Mutating a minibinder against a putative quinol monooxygenase

The target was a putative quinol monooxygenase from Reichenbachiella sp., possibly a single domain of it: MKVAVIAKWTILPGKQTEAVTAINALAEKVKAAESGTLVYLPHEVNIESYNNPVPYDGEIVFYEVYQDQDAFDVHLYGPNGKDNPSGPFTDFLKQYSHLFLCNKNDGKPYMHVEALHLLSGFIREEKPHDV

The starting design was an 88-residue minibinder: ESKLKLSKEEVRNFFKRFLKRAGADDKDIELIEALADKEMDNDQARLLIDAYIYLANAAKSDDPEEKEENLEEFRETLKELLEELAES

The site lay mostly on target loops. It offered nonpolar surfaces at Pro13, Ile47, Val54, Tyr56 and Leu101, negative charges at Glu48 and Asp57, and a positive charge at Lys104. The binder met it with its opening loop and its first and third helices. Every structure and binding outcome here was computed, and none was measured. Each round mutated the working design, the best one so far, and was compared with it.

Round 1 tried S2P, and the variant was expected to bind about as well as the starting design. Ser2, in the binder's opening loop, had only grazed the target's Leu12, Ser97 and His98. Proline packed against His98, but this extra contact apparently added little, and serine stayed.

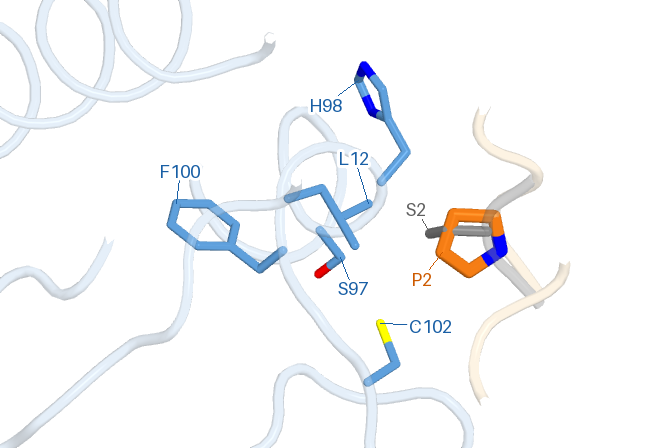
S2P near the target's Leu12, Ser97 and His98, with the old side chain in gray, the new one in orange and target residues in blue. Each close-up shows one of several predicted models, with close polar atoms joined by dashes; the discussion ignores those that don't recur across predictions.

For R17D, in round 2, the call was that predicted binding went down. Arg17, on the binder's first helix, had rested on the target's Ile47 and formed a salt bridge with Asp57. Aspartate made no lasting contact, and its negative charge probably suited this acidic patch poorly. Arginine was retained.

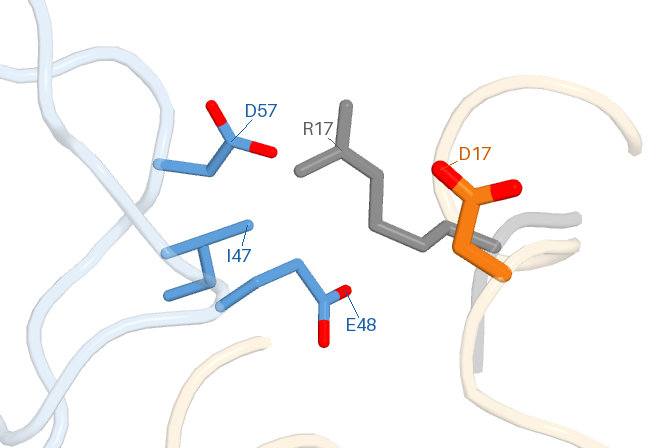
R17D beside the target's Ile47, Glu48 and Asp57.

Round 3 combined K38A, Y52R and I53V, and the prediction was better binding. On the binder's third helix, Arg52 still lay against the target's Tyr56, but replaced the tyrosine's hydrogen bond to Asp57 with a salt bridge. Val53 touched Tyr56 as isoleucine had, and loop position 38 stayed out of contact. The new charge pair was a plausible cause, though untested alone. All three mutations entered the working design.

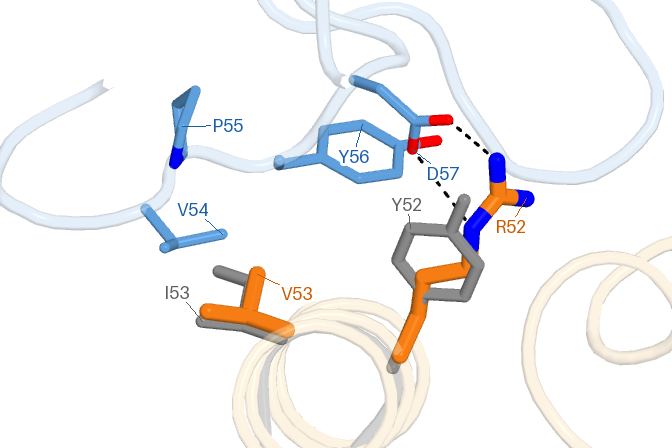
Y52R and I53V with the target's Val54, Pro55, Tyr56 and Asp57.

In round 4, modelling placed F18Y, D43N and I49L far below the working design. The binder's Phe18 had contacted the target's Ile47, Asp43 had paired with Lys104, and Ile49 had packed against Pro13 and Tyr56. The variant had no reliable pose, so contacts could not explain why such conservative changes were discarded at so large a predicted loss.

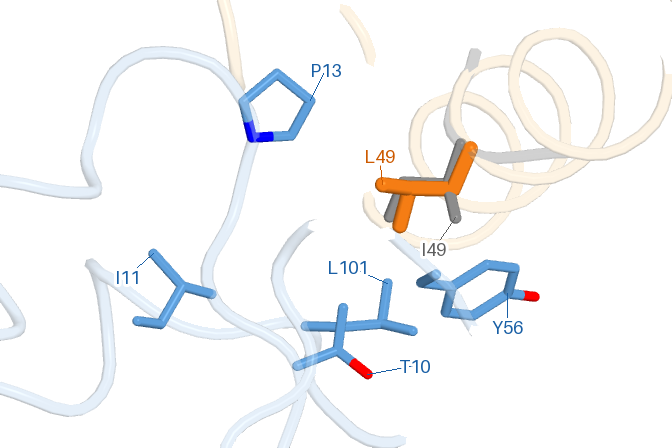
I49L among the target's Thr10, Pro13, Tyr56 and Leu101.

Following F14L, F18L and R52Y in round 5, the target was predicted to be bound far less well. On the binder's first helix, Leu14 kept the target's Pro13 but lost Tyr56, and Leu18 no longer reached Ile47. Tyr52 returned to a hydrogen bond with Asp57, while the binder's Arg17 lost its hold on Glu48. Both packing and charge pairing had thinned, and the set was dropped.

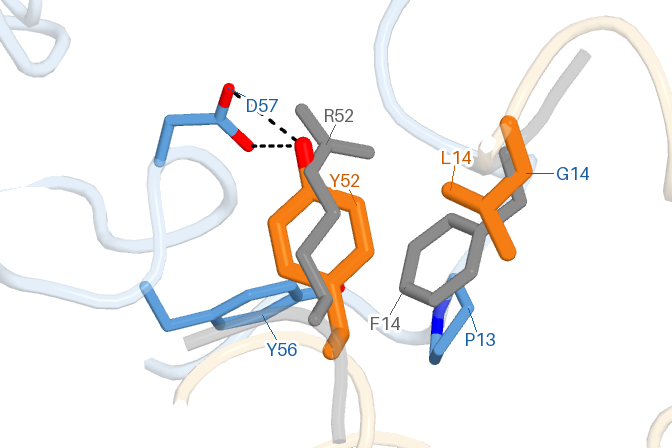
R52Y and F14L with the target's Pro13, Tyr56 and Asp57.

Given D43W, I49V and K60E, the round 6 variant was expected to fall far short of the working design. On the binder's third helix, Trp43 leaned on the target's Lys104 without aspartate's salt bridge, and Val49 still touched Pro13 and Tyr56. Glu60 lost lysine's hydrogen bonds to the target backbone at Ile47 and Ser49. The binder's Arg17 and Arg21 also lost salt bridges, to Asp57 and Glu48 respectively. Poorer charge matching was a likely contributor, and nothing was kept.

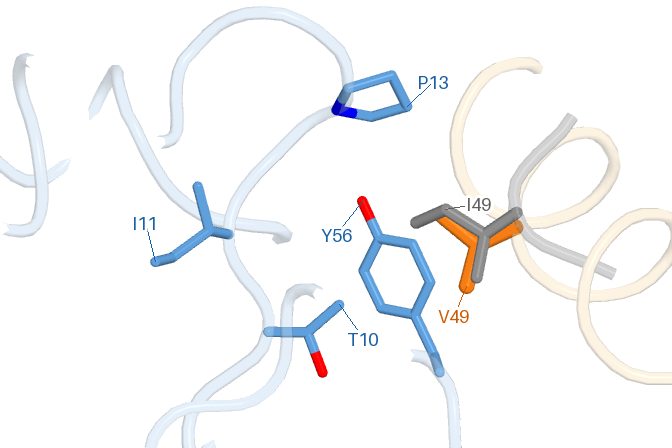
I49V near the target's Thr10, Pro13 and Tyr56.

Round 7 brought L6F, A45N and I49L, and computed binding was sharply down. The binder's Leu6 and Ile49 had both packed against the target's Pro13, while Ala45 had brushed Leu12 and Leu101. No dependable pose emerged, and the variant was set aside. Sharing I49L with round 4 made that mutation a suspect, without isolating it.

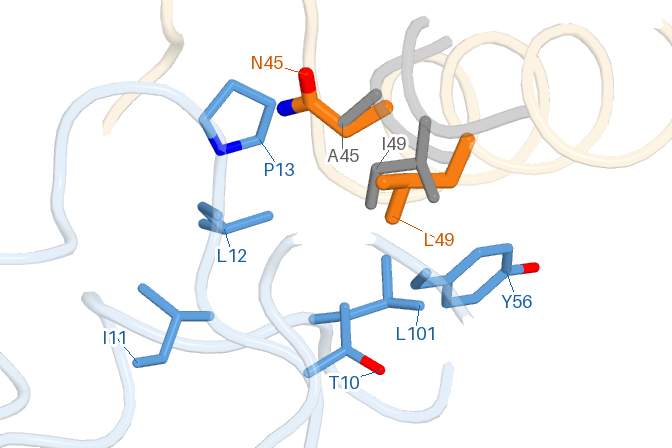
I49L and A45N with the target's Leu12, Pro13, Tyr56 and Leu101.

For S2G, F14L and R17Y, in round 8, the forecast was much worse binding. The binder's Gly2 lost a faint contact with the target's His98, and Leu14 again reached only Pro13. Tyr17 packed against Glu48 and hydrogen-bonded to it, but arginine's salt bridges to Glu48 and Asp57 were gone. A neutral ring may have been a poor substitute beside those acids. The working design stood.

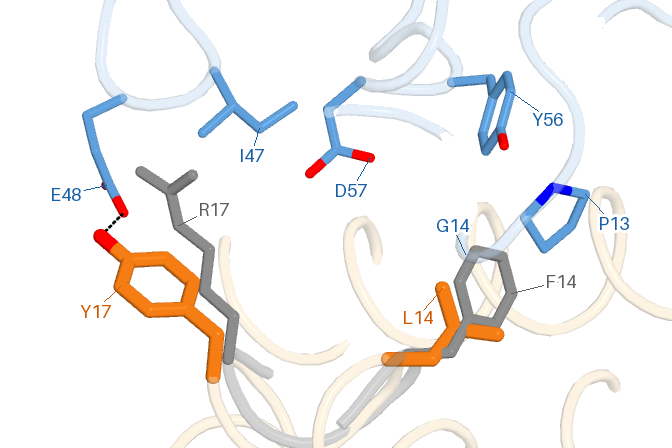
R17Y and F14L with the target's Pro13, Glu48, Tyr56 and Asp57.

Modelling put N42G, in round 9, below the working design. Asn42, on the binder's third helix, had packed against the target's Leu101 and hydrogen-bonded to the backbone of Cys102. Glycine, lacking a side chain, hardly met Leu101 and presumably left this surface uncovered. It was not adopted.

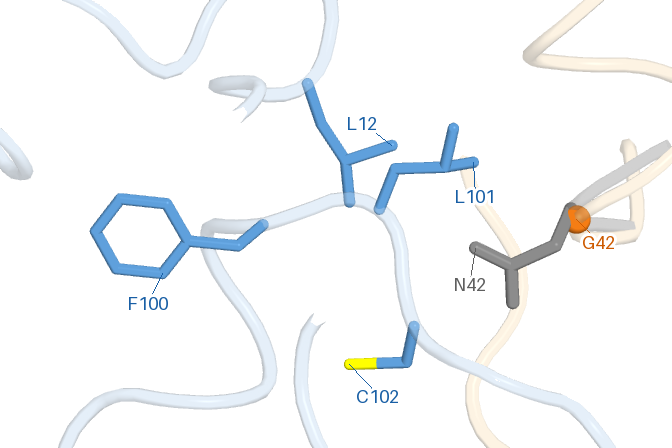
N42G facing the target's Leu12, Leu101 and Cys102.

After F14V in round 10, the target was predicted to be bound about as well as before, so phenylalanine stayed. Valine kept the target's Pro13 but lost Tyr56. The binder's Leu4 and Leu6 also left Pro13, and Arg17 lost its bridge to Asp57. The contacts did not explain this tolerance, but it suggested that losing Tyr56 contact at position 14 was not enough to account for rounds 5 and 8.

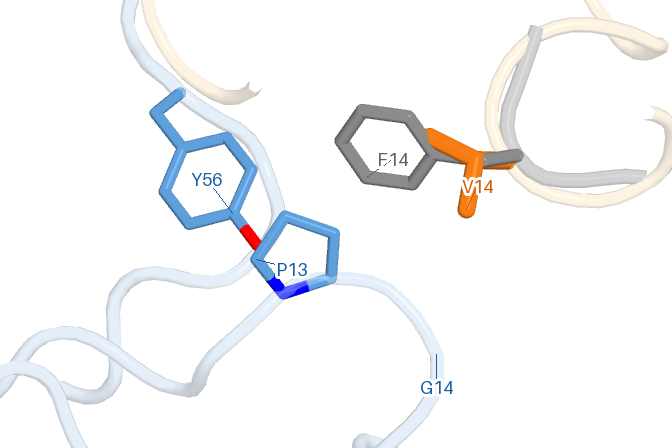
F14V near the target's Pro13 and Tyr56.

With N42M, the round 11 variant was expected to surpass the working design. Methionine gave up asparagine's backbone hydrogen bond, but its long, flexible, nonpolar side chain spread across the target's Leu12, Leu101, Cys102 and Lys104. Taken with the glycine result, this suggested that covering the patch mattered more than the hydrogen bond. Met42 joined the working design.

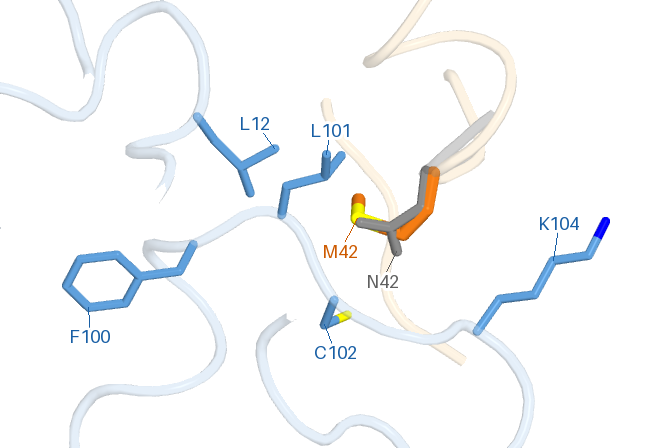
N42M with the target's Leu12, Leu101, Cys102 and Lys104.

Round 12 tried L4F, F18W and K60L, and predicted binding went down. The binder's Phe4 reached the target's Leu12 as well as Pro13, and Trp18 kept Ile47. Leu60 lay against Ile47 and Val54 but could not make lysine's backbone hydrogen bonds. The added nonpolar contact may not have repaid that loss, and all three were left behind.

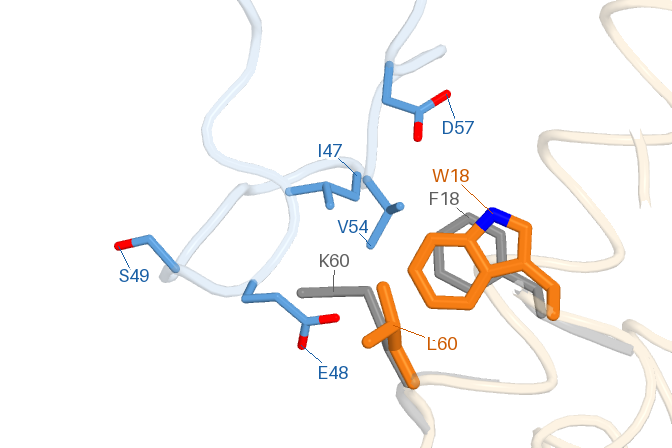
K60L and F18W with the target's Ile47, Ser49 and Val54.

R21Q, in round 13, drew a prediction of worse binding. Arg21, on the binder's first helix, had formed a salt bridge with the target's Glu48. Neutral glutamine made no stable contact, and the binder's Lys60 lost its hydrogen bond to Ser49. The missing bridge was the simplest explanation, and arginine remained.

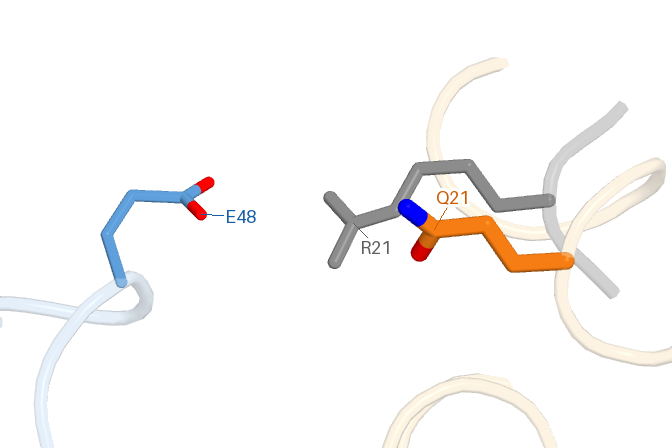
R21Q beside the target's Glu48.

In round 14, the calculation placed R46Q level with the working design. Arg46, on the binder's third helix, had only skimmed the target's Thr10 and Leu101, and glutamine skimmed Leu101 alone. This charge seemed to contribute little, and the mutation was not taken up.

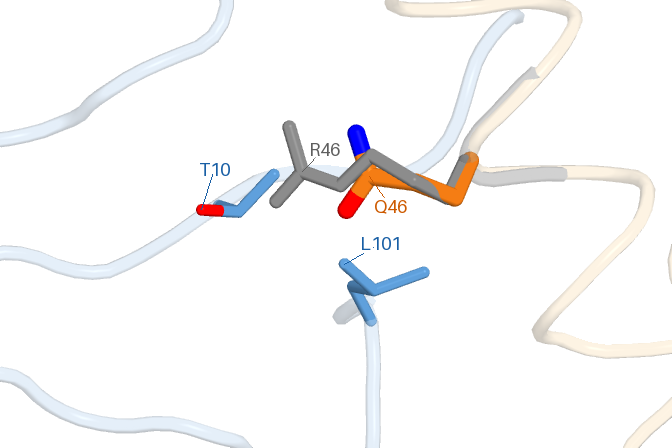
R46Q near the target's Thr10 and Leu101.

Following R21K in round 15, the target was predicted to be bound less well. Lysine preserved the positive charge yet failed to hold the target's Glu48, and the binder's Lys60 again lost Ser49. Arginine's longer reach and broad guanidinium group probably made that bridge possible, and it stayed.

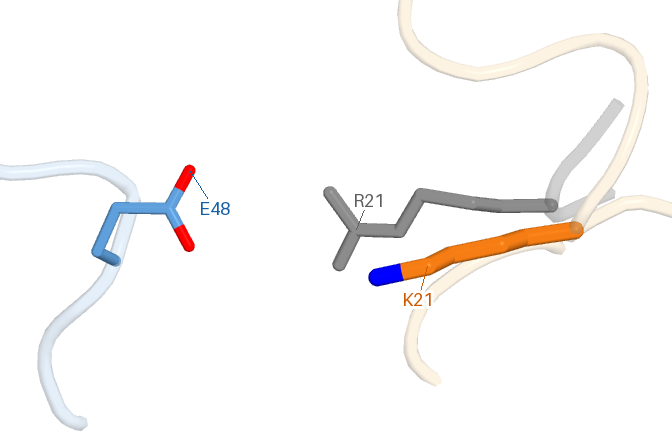
R21K beside the target's Glu48.

Given S2I, D41Y and I49N, the round 16 variant was expected to bind far worse. The binder's Ser2 and Asp41 had only light contacts, with the target's Cys102 and Lys104 respectively. Polar asparagine would be an awkward replacement for Ile49 against Pro13 and Tyr56, but no trustworthy pose was available to check this. The set was rejected.

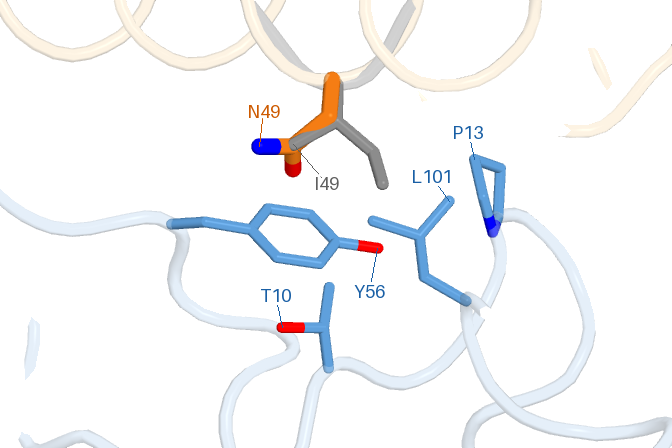
I49N laid onto the earlier design's pose, with the target's Thr10, Pro13, Tyr56 and Leu101.

For S2P, R46Q and N57S, in round 17, predicted binding was up, and all three were kept. The binder's Pro2 now packed against the target's Cys102 and Lys104, the patch that Met42 also covered. Gln46 grazed Leu101, and Ser57, on the third helix, touched Val54 more lightly than asparagine had. S2P and R46Q had each been neutral alone, though S2P on an earlier design, and N57S was never isolated, so the credit belonged to the combination.

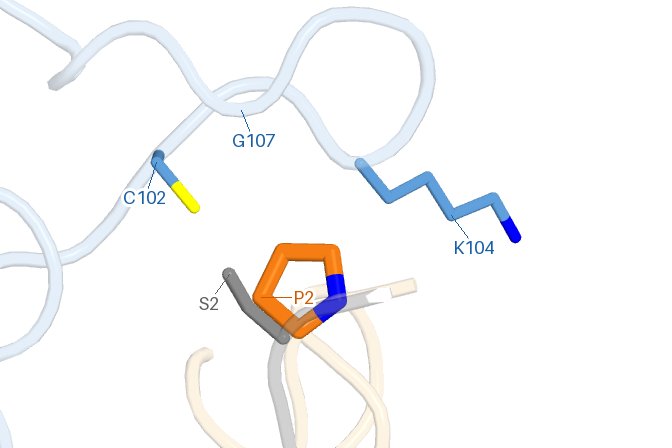
S2P with the target's Cys102, Lys104 and Gly107.

That variant was the best overall, with a confidently modelled interface and far better predicted binding than the start. It carried S2P, K38A, N42M, R46Q, Y52R, I53V and N57S: EPKLKLSKEEVRNFFKRFLKRAGADDKDIELIEALADAEMDMDQAQLLIDARVYLASAAKSDDPEEKEENLEEFRETLKELLEELAES

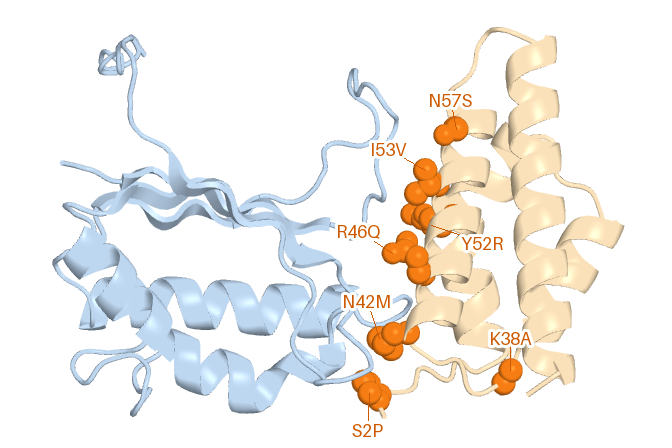
The whole final complex, with the target in pale blue, the binder in pale orange and the side chains that differ from the start as orange spheres.

So what did this target want? From single mutations, the predictions favored a long nonpolar side chain, methionine, at binder position 42 over the target's Leu101 patch, and arginine at 17 and 21 facing its Glu48 and Asp57. They argued against glycine at 42, aspartate at 17, and glutamine or even lysine at 21. Binder positions 14 and 46 tolerated valine and glutamine respectively.

On the weaker evidence of combined mutations, the predictions favored the binder's Arg52 against the target's Asp57, Asp43 against Lys104, Phe18 on Ile47, Pro2 beside Cys102, and Lys60 donating hydrogen bonds to the target backbone. They also favored leaving the binder's Ile49 on the target's Pro13 and Tyr56, since every variant that replaced it, always alongside other mutations, was predicted to bind far worse.